User: The target is an HTH asnC-type domain-containing protein from Methanomassiliicoccales.

Target sequence: MVAVDDMNRRILNLLKADGKLTYREIAAKLRRSPSTVRDRIRRMEDYNVILGYAAIVDREITGMKADAIVLADVEDGVSVRDLRKLNGVDGVAEVSAVSGDRRVIIRIRAHDSETLDTIISNKLIPAGLKDVEVRIIMEEIMRFPGTN

Starting antibody Fv: VH: EVQLQQSGPELVQPGASVKISCKTSGYDIDDYATHWVKQSHGKSLEWIGGISAYEDDTSYKQSFKDKATLTVDKSSSTAYMELNSLTSEDSAVYYCATMGFKYWGQGTLVTVSA VL: DILLTQSPAILSVSPGERVSFSCRASQSIYRNLHWFQQRINGSPRLLIEYADTLQSGIPSRFSGSGSGTDFTLTINSVESEDIADYYCQQRLRSPDTFGSGTKLEIK

Co-folded model of the target and the binder:
Amino acid sequence: MVAVDDMNRRILNLLKADGKLTYREIAAKLRRSPSTVRDRIRRMEDYNVILGYAAIVDREITGMKADAIVLADVEDGVSVRDLRKLNGVDGVAEVSAVSGDRRVIIRIRAHDSETLDTIISNKLIPAGLKDVEVRIIMEEIMRFPGTN
Amino acid sequence: EVQLQQSGPELVQPGASVKISCKTSGYDIDDYATHWVKQSHGKSLEWIGGISAYEDDTSYKQSFKDKATLTVDKSSSTAYMELNSLTSEDSAVYYCATMGFKYWGQGTLVTVSA
Amino acid sequence: DILLTQSPAILSVSPGERVSFSCRASQSIYRNLHWFQQRINGSPRLLIEYADTLQSGIPSRFSGSGSGTDFTLTINSVESEDIADYYCQQRLRSPDTFGSGTKLEIK
């Protein structure tokens, strides 16, 4: 695996703040050659230190009107790790184990409340989630740099 | 194959206690909670509580919290329910169940005689 | 506590008829609704999980539907071995609760 040394950490911090920085711009900020920065970034991509790049878009402009946080627990005989089967389910953006009575938090993005209900009923409940509490995100107050 | 074998019928006096066993086989008792259900004659099923030996966690329906005590003996793969301070209203068939209520014991009749 | 209301209390039908059992929840339980059969002197037997998932070993004449608050168990063509009490259950929120049951009788 590629070790994350001090130079790689500095590269990552710059990319976390601005993913569109060019190799030359990063190199200038670090006082290193662009070819060194390129080779390090490519290695981090190849070894899955950098998992990808994505645009962060305004949900209201994209029509995702039902953005929700779901808190839940798991049924008897279901491990929180078994919830990896929710990977790839349309509308399910994140699944995390958390502390507290409801041990799972799920981020769902859907076009409307009917679609949100359908995802919960048809995908989450049969996966073994219980004690479901749904909280609709009314406004994003701060999103950058996010949870990266 | 999964099996739950309960202890036999109990005839007890008011005020006494009774301890019902549910011996399990065909699975690891640590992997699934054991639930207990009451069914009075001619009446519906009522959940009493459940115990998870894995999480060392016990939950009770509020009305049974002072009536029932659930335990598990992992070495014998046996779950237990103790009912205290028995009255005629405790006369019922009691079931254990596991794996999301897919498997049930045969039931234990408790009769509290006046 | 989530109340499950089953109706009717008794269904009386002829062999081969289609029969439906109703279960209504006091609040949305999504698809967390499970159906059990209990024959005379028997333990409850799980028929259907999560509203519509038929359990292994259960005849295909049994089916379930519904979501939210209204749920139905259906036997497409009733057989004499189906004489039993039928219960719905939710496990979404503690305490787990059962409906009052519907007795199926064969004329």
């Amino acid at each position: 695996m590629v070790a994350v040394d001090d130079m790689n950490r500095r590269i990552l911090n710059l990319l976390k703040a601005d993913g569109k920085l060019t190799y030359r711009e990063i190199a200038a900020k670090l006082r290193r050659s662009p070819s060194t920065v390129r080779d390090r970034i490519r290695r981090m991509e190849d070894y899955n230190v950098i998992l990808g790049y994505a645009a962060i878009v305004d949900r209201e402009i994209t029509g995702m009107k039902a953005d929700a946080i779901v808190l839940a627990d798991v049924e008897d005989g279901v491990s929180v790790r078994d919830l990896r089967k929710l990977n790839g389910v349309d509308g399910v953006a994140e699944v995390s184990a958390v502390s507290g009575d409801r041990r799972v938090i799920i981020r769902i993005r859907a076009h409307d409340s009917e679609t949100l209900d359908t995802i919960i009923s048809n995908k989450l409940i049969p996966a073994g989630l219980k004690d479901v509490e749904v909280r609709i995100i009314m406004e994003e107050i701060m999103r950058f740099p996010g949870t990266n | 194959e999964v099996q739950l074998q309960q202890s036999g019928p109990e005839l007890v006096q008011p005020g006494a206690s009774v301890k019902i066993s549910c011996k399990t086989s065909g699975y690891d008792i640590d992997d699934y909670a054991t639930h207990w259900v009451k069914q009075s004659h001619g009446k519906s099923l009522e959940w009493i509580g459940g115990i998870s030996a894995y999480e060392d966690d016990t939950s009770y329906k509020q009305s049974f919290k002072d009536k029932a005590t659930l335990t598990v003996d992992k070495s014998s793969s046996t779950a237990y329910m103790e009912l205290n301070s028995l009255t005629s209203e405790d006369s019922a068939v009691y079931y254990c169940a596991t794996m999301g209520f897919k498997y049930w014991g045969q039931g234990t009749l408790v009769t509290v005689s006046a | 506590d989530i109340l499950l209301t089953q109706s009717p209390a008794i269904l009386s039908v002829s062999p081969g008829e289609r029969v439906s059992f109703s279960c209504r929840a006091s609040q949305s339980i999504y698809r967390n609704l499970h159906w059990f059969q209990q024959r005379i002197n028997g333990s409850p037997r799980l028929l259907i999980e999560y509203a519509d998932t038929l359990q292994s070993g259960i005849p295909s004449r049994f089916s379930g539907s519904g979501s939210g608050t209204d749920f139905t168990l259906t036997i497409n063509s009733v057989e004499s071995e189906d004489i039993a009490d039928y219960y719905c259950q939710q496990r979404l929120r503690s305490p787990d609760t059962f409906g009052s049951g519907t007795k199926l009788e064969i004329k």

Model: All structures and outcomes here are computed predictions, and none comes from a binding measurement.

User: Numbering each chain sequentially, light-chain Y30 in CDR-L1 rests against target I120, S121, I125 and V132. Does Y30L push affinity up or down?

Model: Down, and steeply, in the prediction. The variant has no reliable binding pose. Leucine is hydrophobic too, but it probably cannot cover this mostly nonpolar patch as the broad tyrosine ring does.

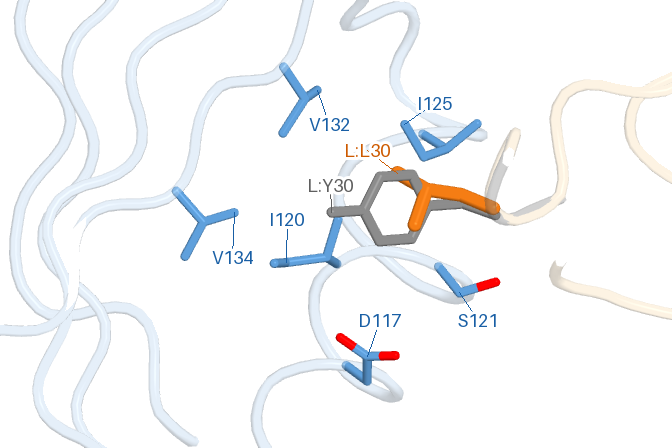
Light-chain Y30L, overlaid on the earlier pose near target I120, S121, I125 and V132, with the old side chain gray, the new one orange and target residues blue. Here and below, any dashes link polar atoms that lie close in one sampled model; the text goes by what most predictions agree on, which may be fewer bonds.

User: Heavy-chain G100 in CDR-H3 only grazes target D76. Can G100R out-bind the running best, still the starting design?

Model: Yes, it is predicted to, and it becomes the running best. The arginine lies against target E75 and D76 and hydrogen-bonds to the D76 backbone. A long side chain probably fills space that glycine leaves empty beside this acidic loop.

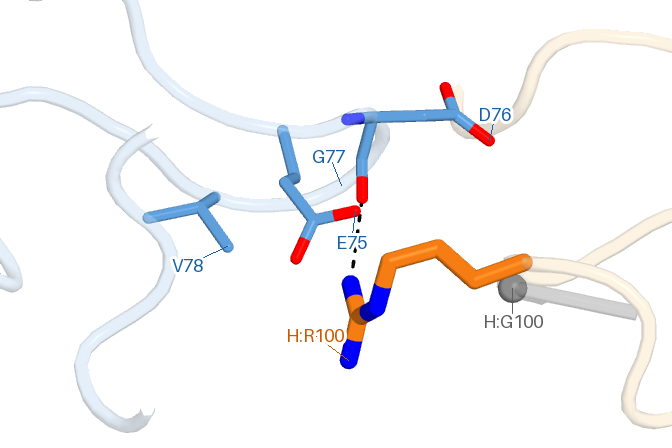
Heavy-chain G100R beside target E75, D76, G77 and V78.

User: Does heavy-chain R100N, replacing that arginine against target E75 and D76, undermine what the running best does well?

Model: Yes, predicted binding suffers badly, so R100 stays. The complex cannot be modelled with confidence. Asparagine may be too short to lie along the loop, while bringing a polar group that finds no partner.

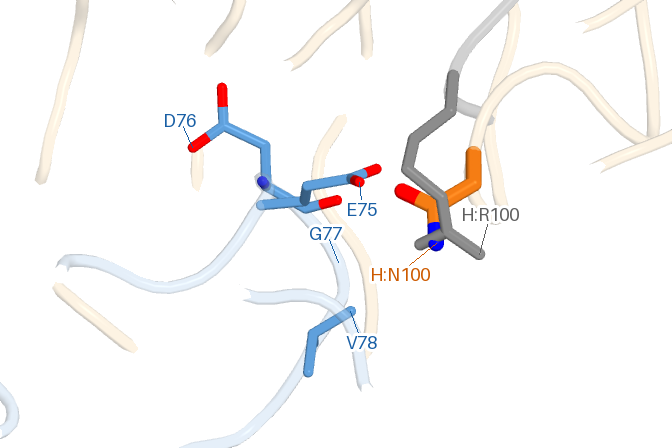
Heavy-chain R100N beside target E75, D76, G77 and V78.

User: Light-chain R31 in CDR-L1 touches target S121 and N122, with a backbone hydrogen bond to S121. Does R31N compromise binding relative to the running best?

Model: Yes, severely, by the prediction, and R31 is retained. No dependable pose emerges. The amide may fit poorly against the target helix, though there are no contacts to confirm that.

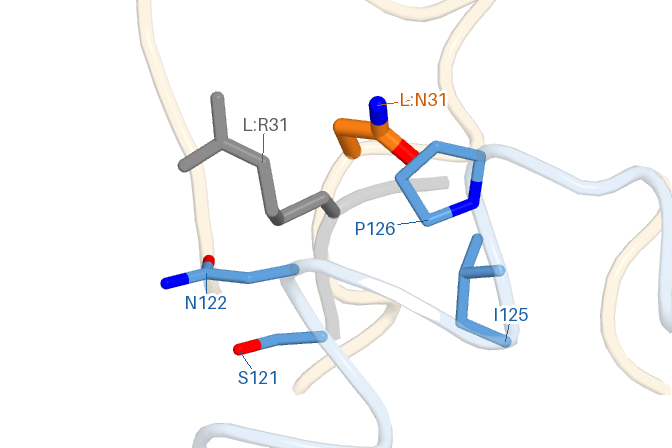
Light-chain R31N near target S121, N122, I125 and P126.

User: Light-chain L92 in CDR-L3 leans on target K130 and shares a backbone-to-backbone hydrogen bond with D131. What's your view: does L92S move affinity up or down?

Model: Down, the prediction says, so leucine stays. Serine preserves the backbone bond but loses the K130 contact. That suggests the leucine side chain adds useful packing, perhaps along the lysine's hydrocarbon stem.

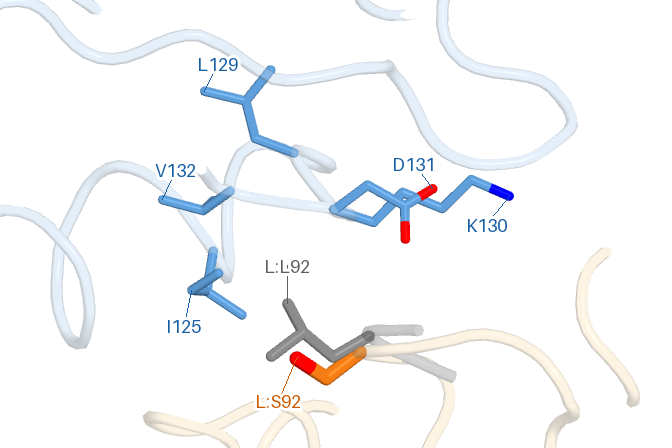
Light-chain L92S near target K130, D131 and V132.

User: Light-chain R91, also in CDR-L3, forms a salt bridge with target E75. Can R91E bind more tightly than the running best?

Model: No, it is predicted to fall far short, with no credible pose. Glutamate would remove the salt bridge and set one negative charge against another, which is a likely cause.

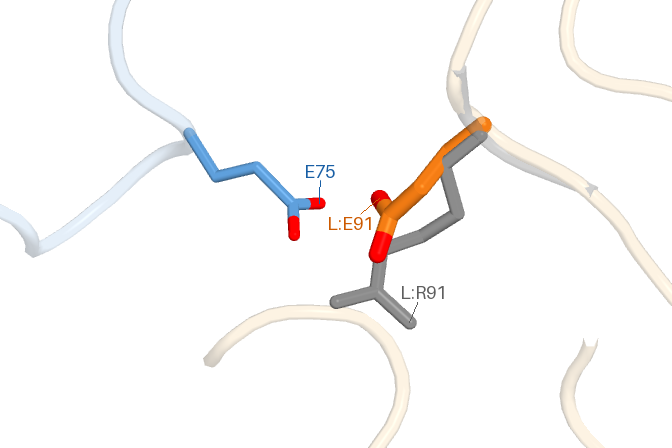
Light-chain R91E, overlaid on the earlier pose near target E75.

User: Starting again from the arginine paired with target E75, does light-chain R91K undermine the running best?

Model: Yes, predicted binding drops sharply, and again the pose is uncertain. Positive charge alone appears insufficient. Arginine reaches farther than lysine, and its flat guanidinium group can donate hydrogen bonds to both carboxylate oxygens, which may matter here.

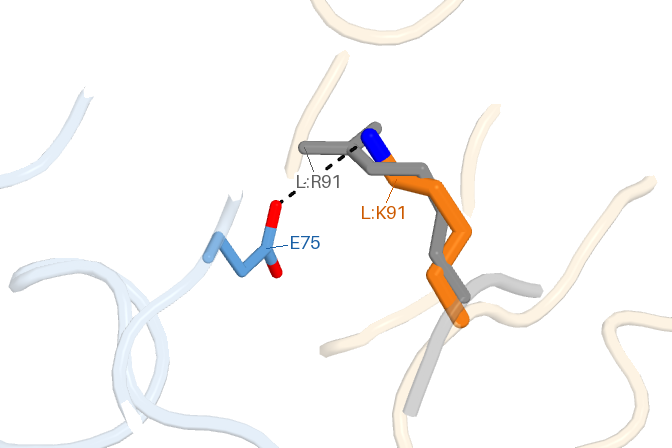
Light-chain R91K near target E75.

User: Does light-chain R91Y, putting tyrosine at the site of that E75 salt bridge, compromise binding?

Model: Yes, the computed loss is large, and the running best keeps R91. The variant cannot be placed reliably on the target. Tyrosine could donate a hydrogen bond, but its rigid, uncharged ring is probably a poor substitute for arginine.

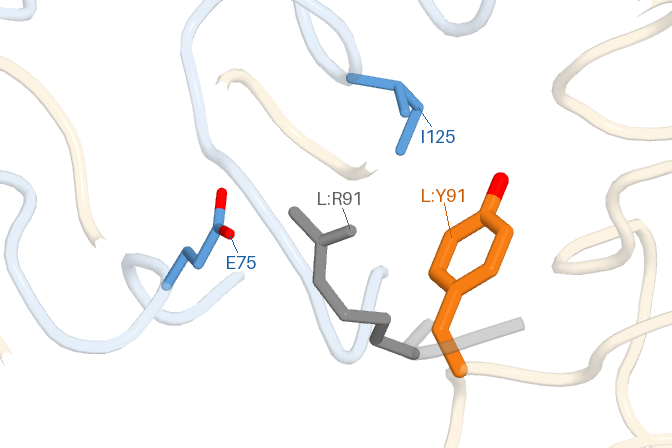
Light-chain R91Y near target E75 and I125.

User: Back at light-chain R31, which contacts target S121 and N122, would you expect R31S to raise or lower affinity?

Model: It raises predicted affinity, and this design becomes the running best. Serine touches S121 and hydrogen-bonds to its backbone. The N122 contact disappears, as does one between light-chain Y30 and target D117, so the gain does not seem to come from more contact. A compact hydroxyl may simply sit against the helix more comfortably than arginine or asparagine.

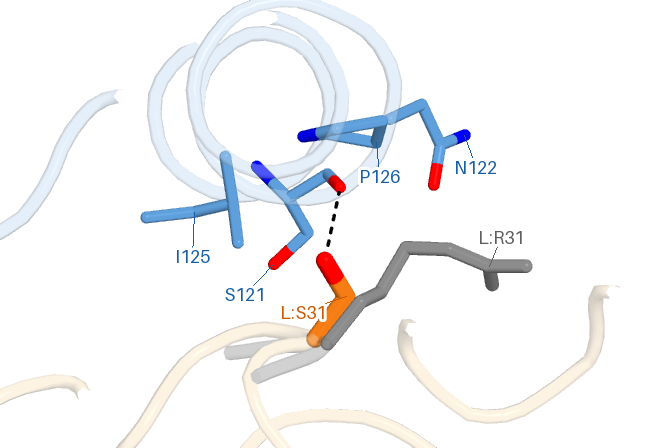
Light-chain R31S near target S121, N122, I125 and P126.

User: Heavy-chain R100 now lies against target E75 and hydrogen-bonds to the D76 backbone. Can R100L out-bind the running best?

Model: No, the two are predicted to roughly tie, and arginine is kept. Leucine contacts E75 and D76 without the hydrogen bond. Since it matches arginine while glycine and asparagine do worse, this position probably depends more on hydrocarbon packing than on charge.

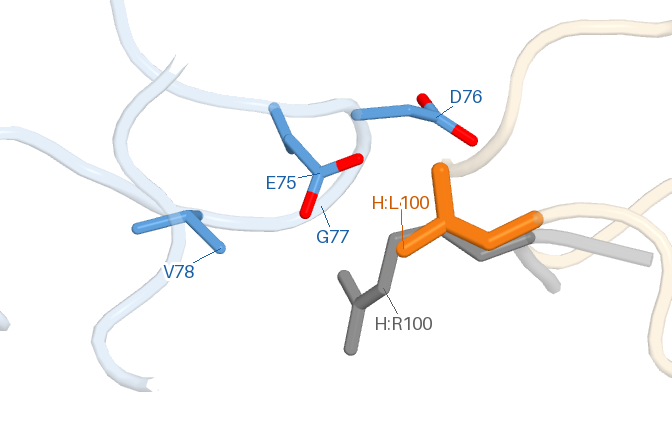
Heavy-chain R100L beside target E75, D76, G77 and V78.

User: Light-chain N32 in CDR-L1 sits against target I125. Does N32S undermine what the running best already achieves?

Model: No, it is predicted to build on it, and it takes over as the running best. Serine only brushes I125, but light-chain L92 gains a contact with target V132. Removing a bulkier polar group from beside the nonpolar patch may let neighboring residues settle closer.

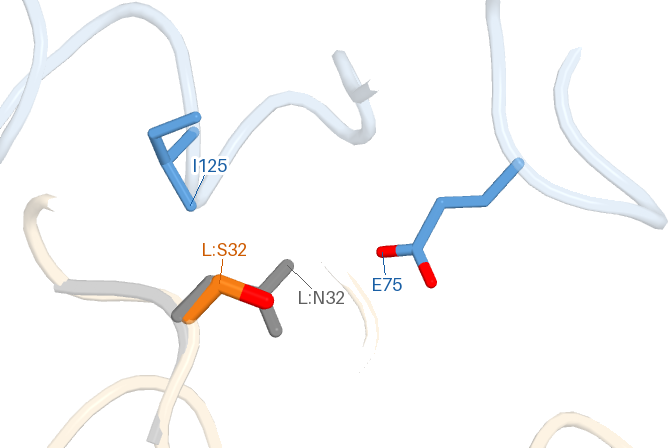
Light-chain N32S near target E75 and I125.

User: Light-chain S31 touches target S121 and hydrogen-bonds to its backbone. Does S31D compromise binding relative to the running best?

Model: Yes, heavily, in the prediction, so serine remains. No trustworthy pose is found. Aspartate normally cannot donate a hydrogen bond to a backbone carbonyl. The similarly shaped asparagine also fares badly here, so shape may matter as well as charge.

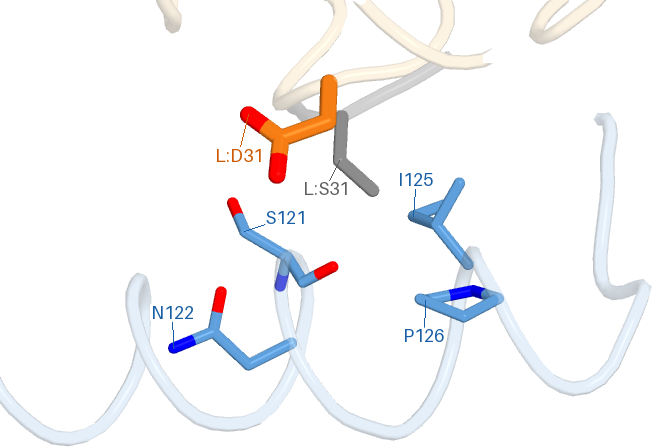
Light-chain S31D near target S121, N122, I125 and P126.

User: Light-chain R91 still makes its salt bridge to target E75. Which way does R91Q push affinity?

Model: Down, according to the prediction, and R91 stays. Glutamine loses the bridge and makes only glancing contact with target K130, while heavy-chain R100 picks up a salt bridge to E75. That might cushion the loss, which is milder than with the other replacements. Those are made on an earlier design, however, so the comparison is loose.

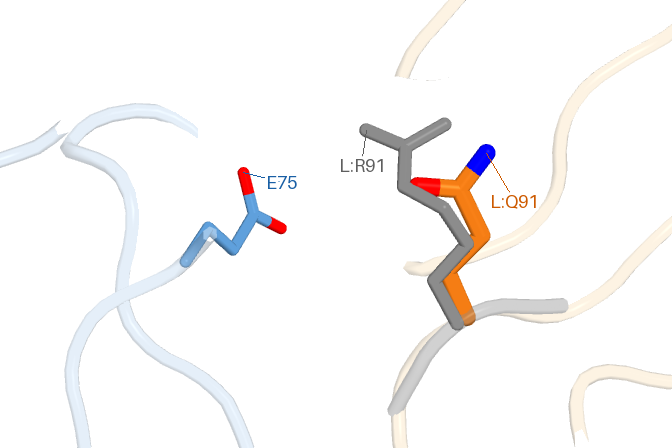
Light-chain R91Q near target E75.

User: Light-chain Y30 still covers target I120, S121, I125 and V132. Can the Y30G variant out-bind the running best?

Model: No, its predicted binding is far weaker, and no convincing pose results. Glycine removes the side chain entirely and loosens the loop. Together with the leucine result, this suggests the patch needs a large, flat side chain.

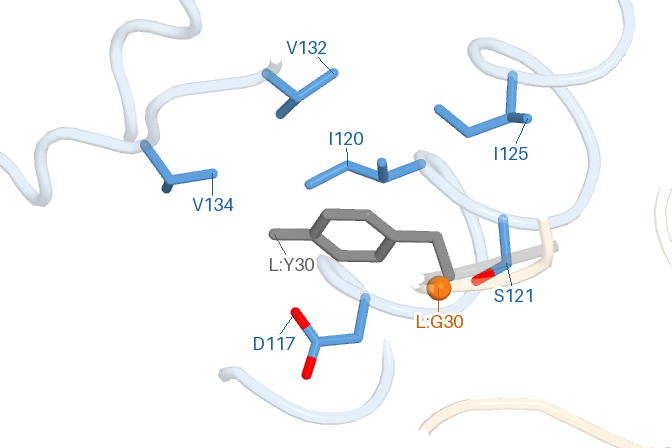
Light-chain Y30G, overlaid on the earlier pose near target I120, S121, I125 and V132.

User: Which design is best overall, and what does this target want from a binder?

Model: The best carries heavy-chain G100R with light-chain R31S and N32S. It is predicted to bind far better than the start, though its modelled interface is only moderately confident.

Final sequence: VH: EVQLQQSGPELVQPGASVKISCKTSGYDIDDYATHWVKQSHGKSLEWIGGISAYEDDTSYKQSFKDKATLTVDKSSSTAYMELNSLTSEDSAVYYCATMRFKYWGQGTLVTVSA VL: DILLTQSPAILSVSPGERVSFSCRASQSIYSSLHWFQQRINGSPRLLIEYADTLQSGIPSRFSGSGSGTDFTLTINSVESEDIADYYCQQRLRSPDTFGSGTKLEIK

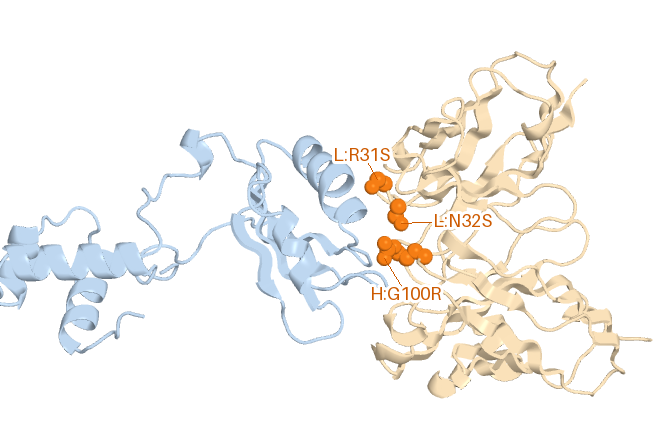
The whole final complex, with the target pale blue, the binder pale orange and side chains that differ from the start as orange spheres.

The predictions favor two light-chain anchors: tyrosine at 30 over target I120, I125 and V132, and arginine at 91 paired with target E75. They also favor small serines at light-chain 31 and 32 beside the target helices, leucine at light-chain 92 against target K130 and V132, and arginine or leucine at heavy-chain 100 along target E75 and D76.

Other modelled contacts persist but are not probed by mutation. They include heavy-chain Y32 and A33 at the target's D76 loop, heavy-chain E55 with target R103, light-chain Y50 with target E75, I125 and P126, and light-chain R93 with the target V132 backbone.

The predictions argue against shrinking light-chain Y30 or L92, replacing light-chain R91 even with lysine, placing asparagine or aspartate at light-chain 31, and using glycine or asparagine at heavy-chain 100.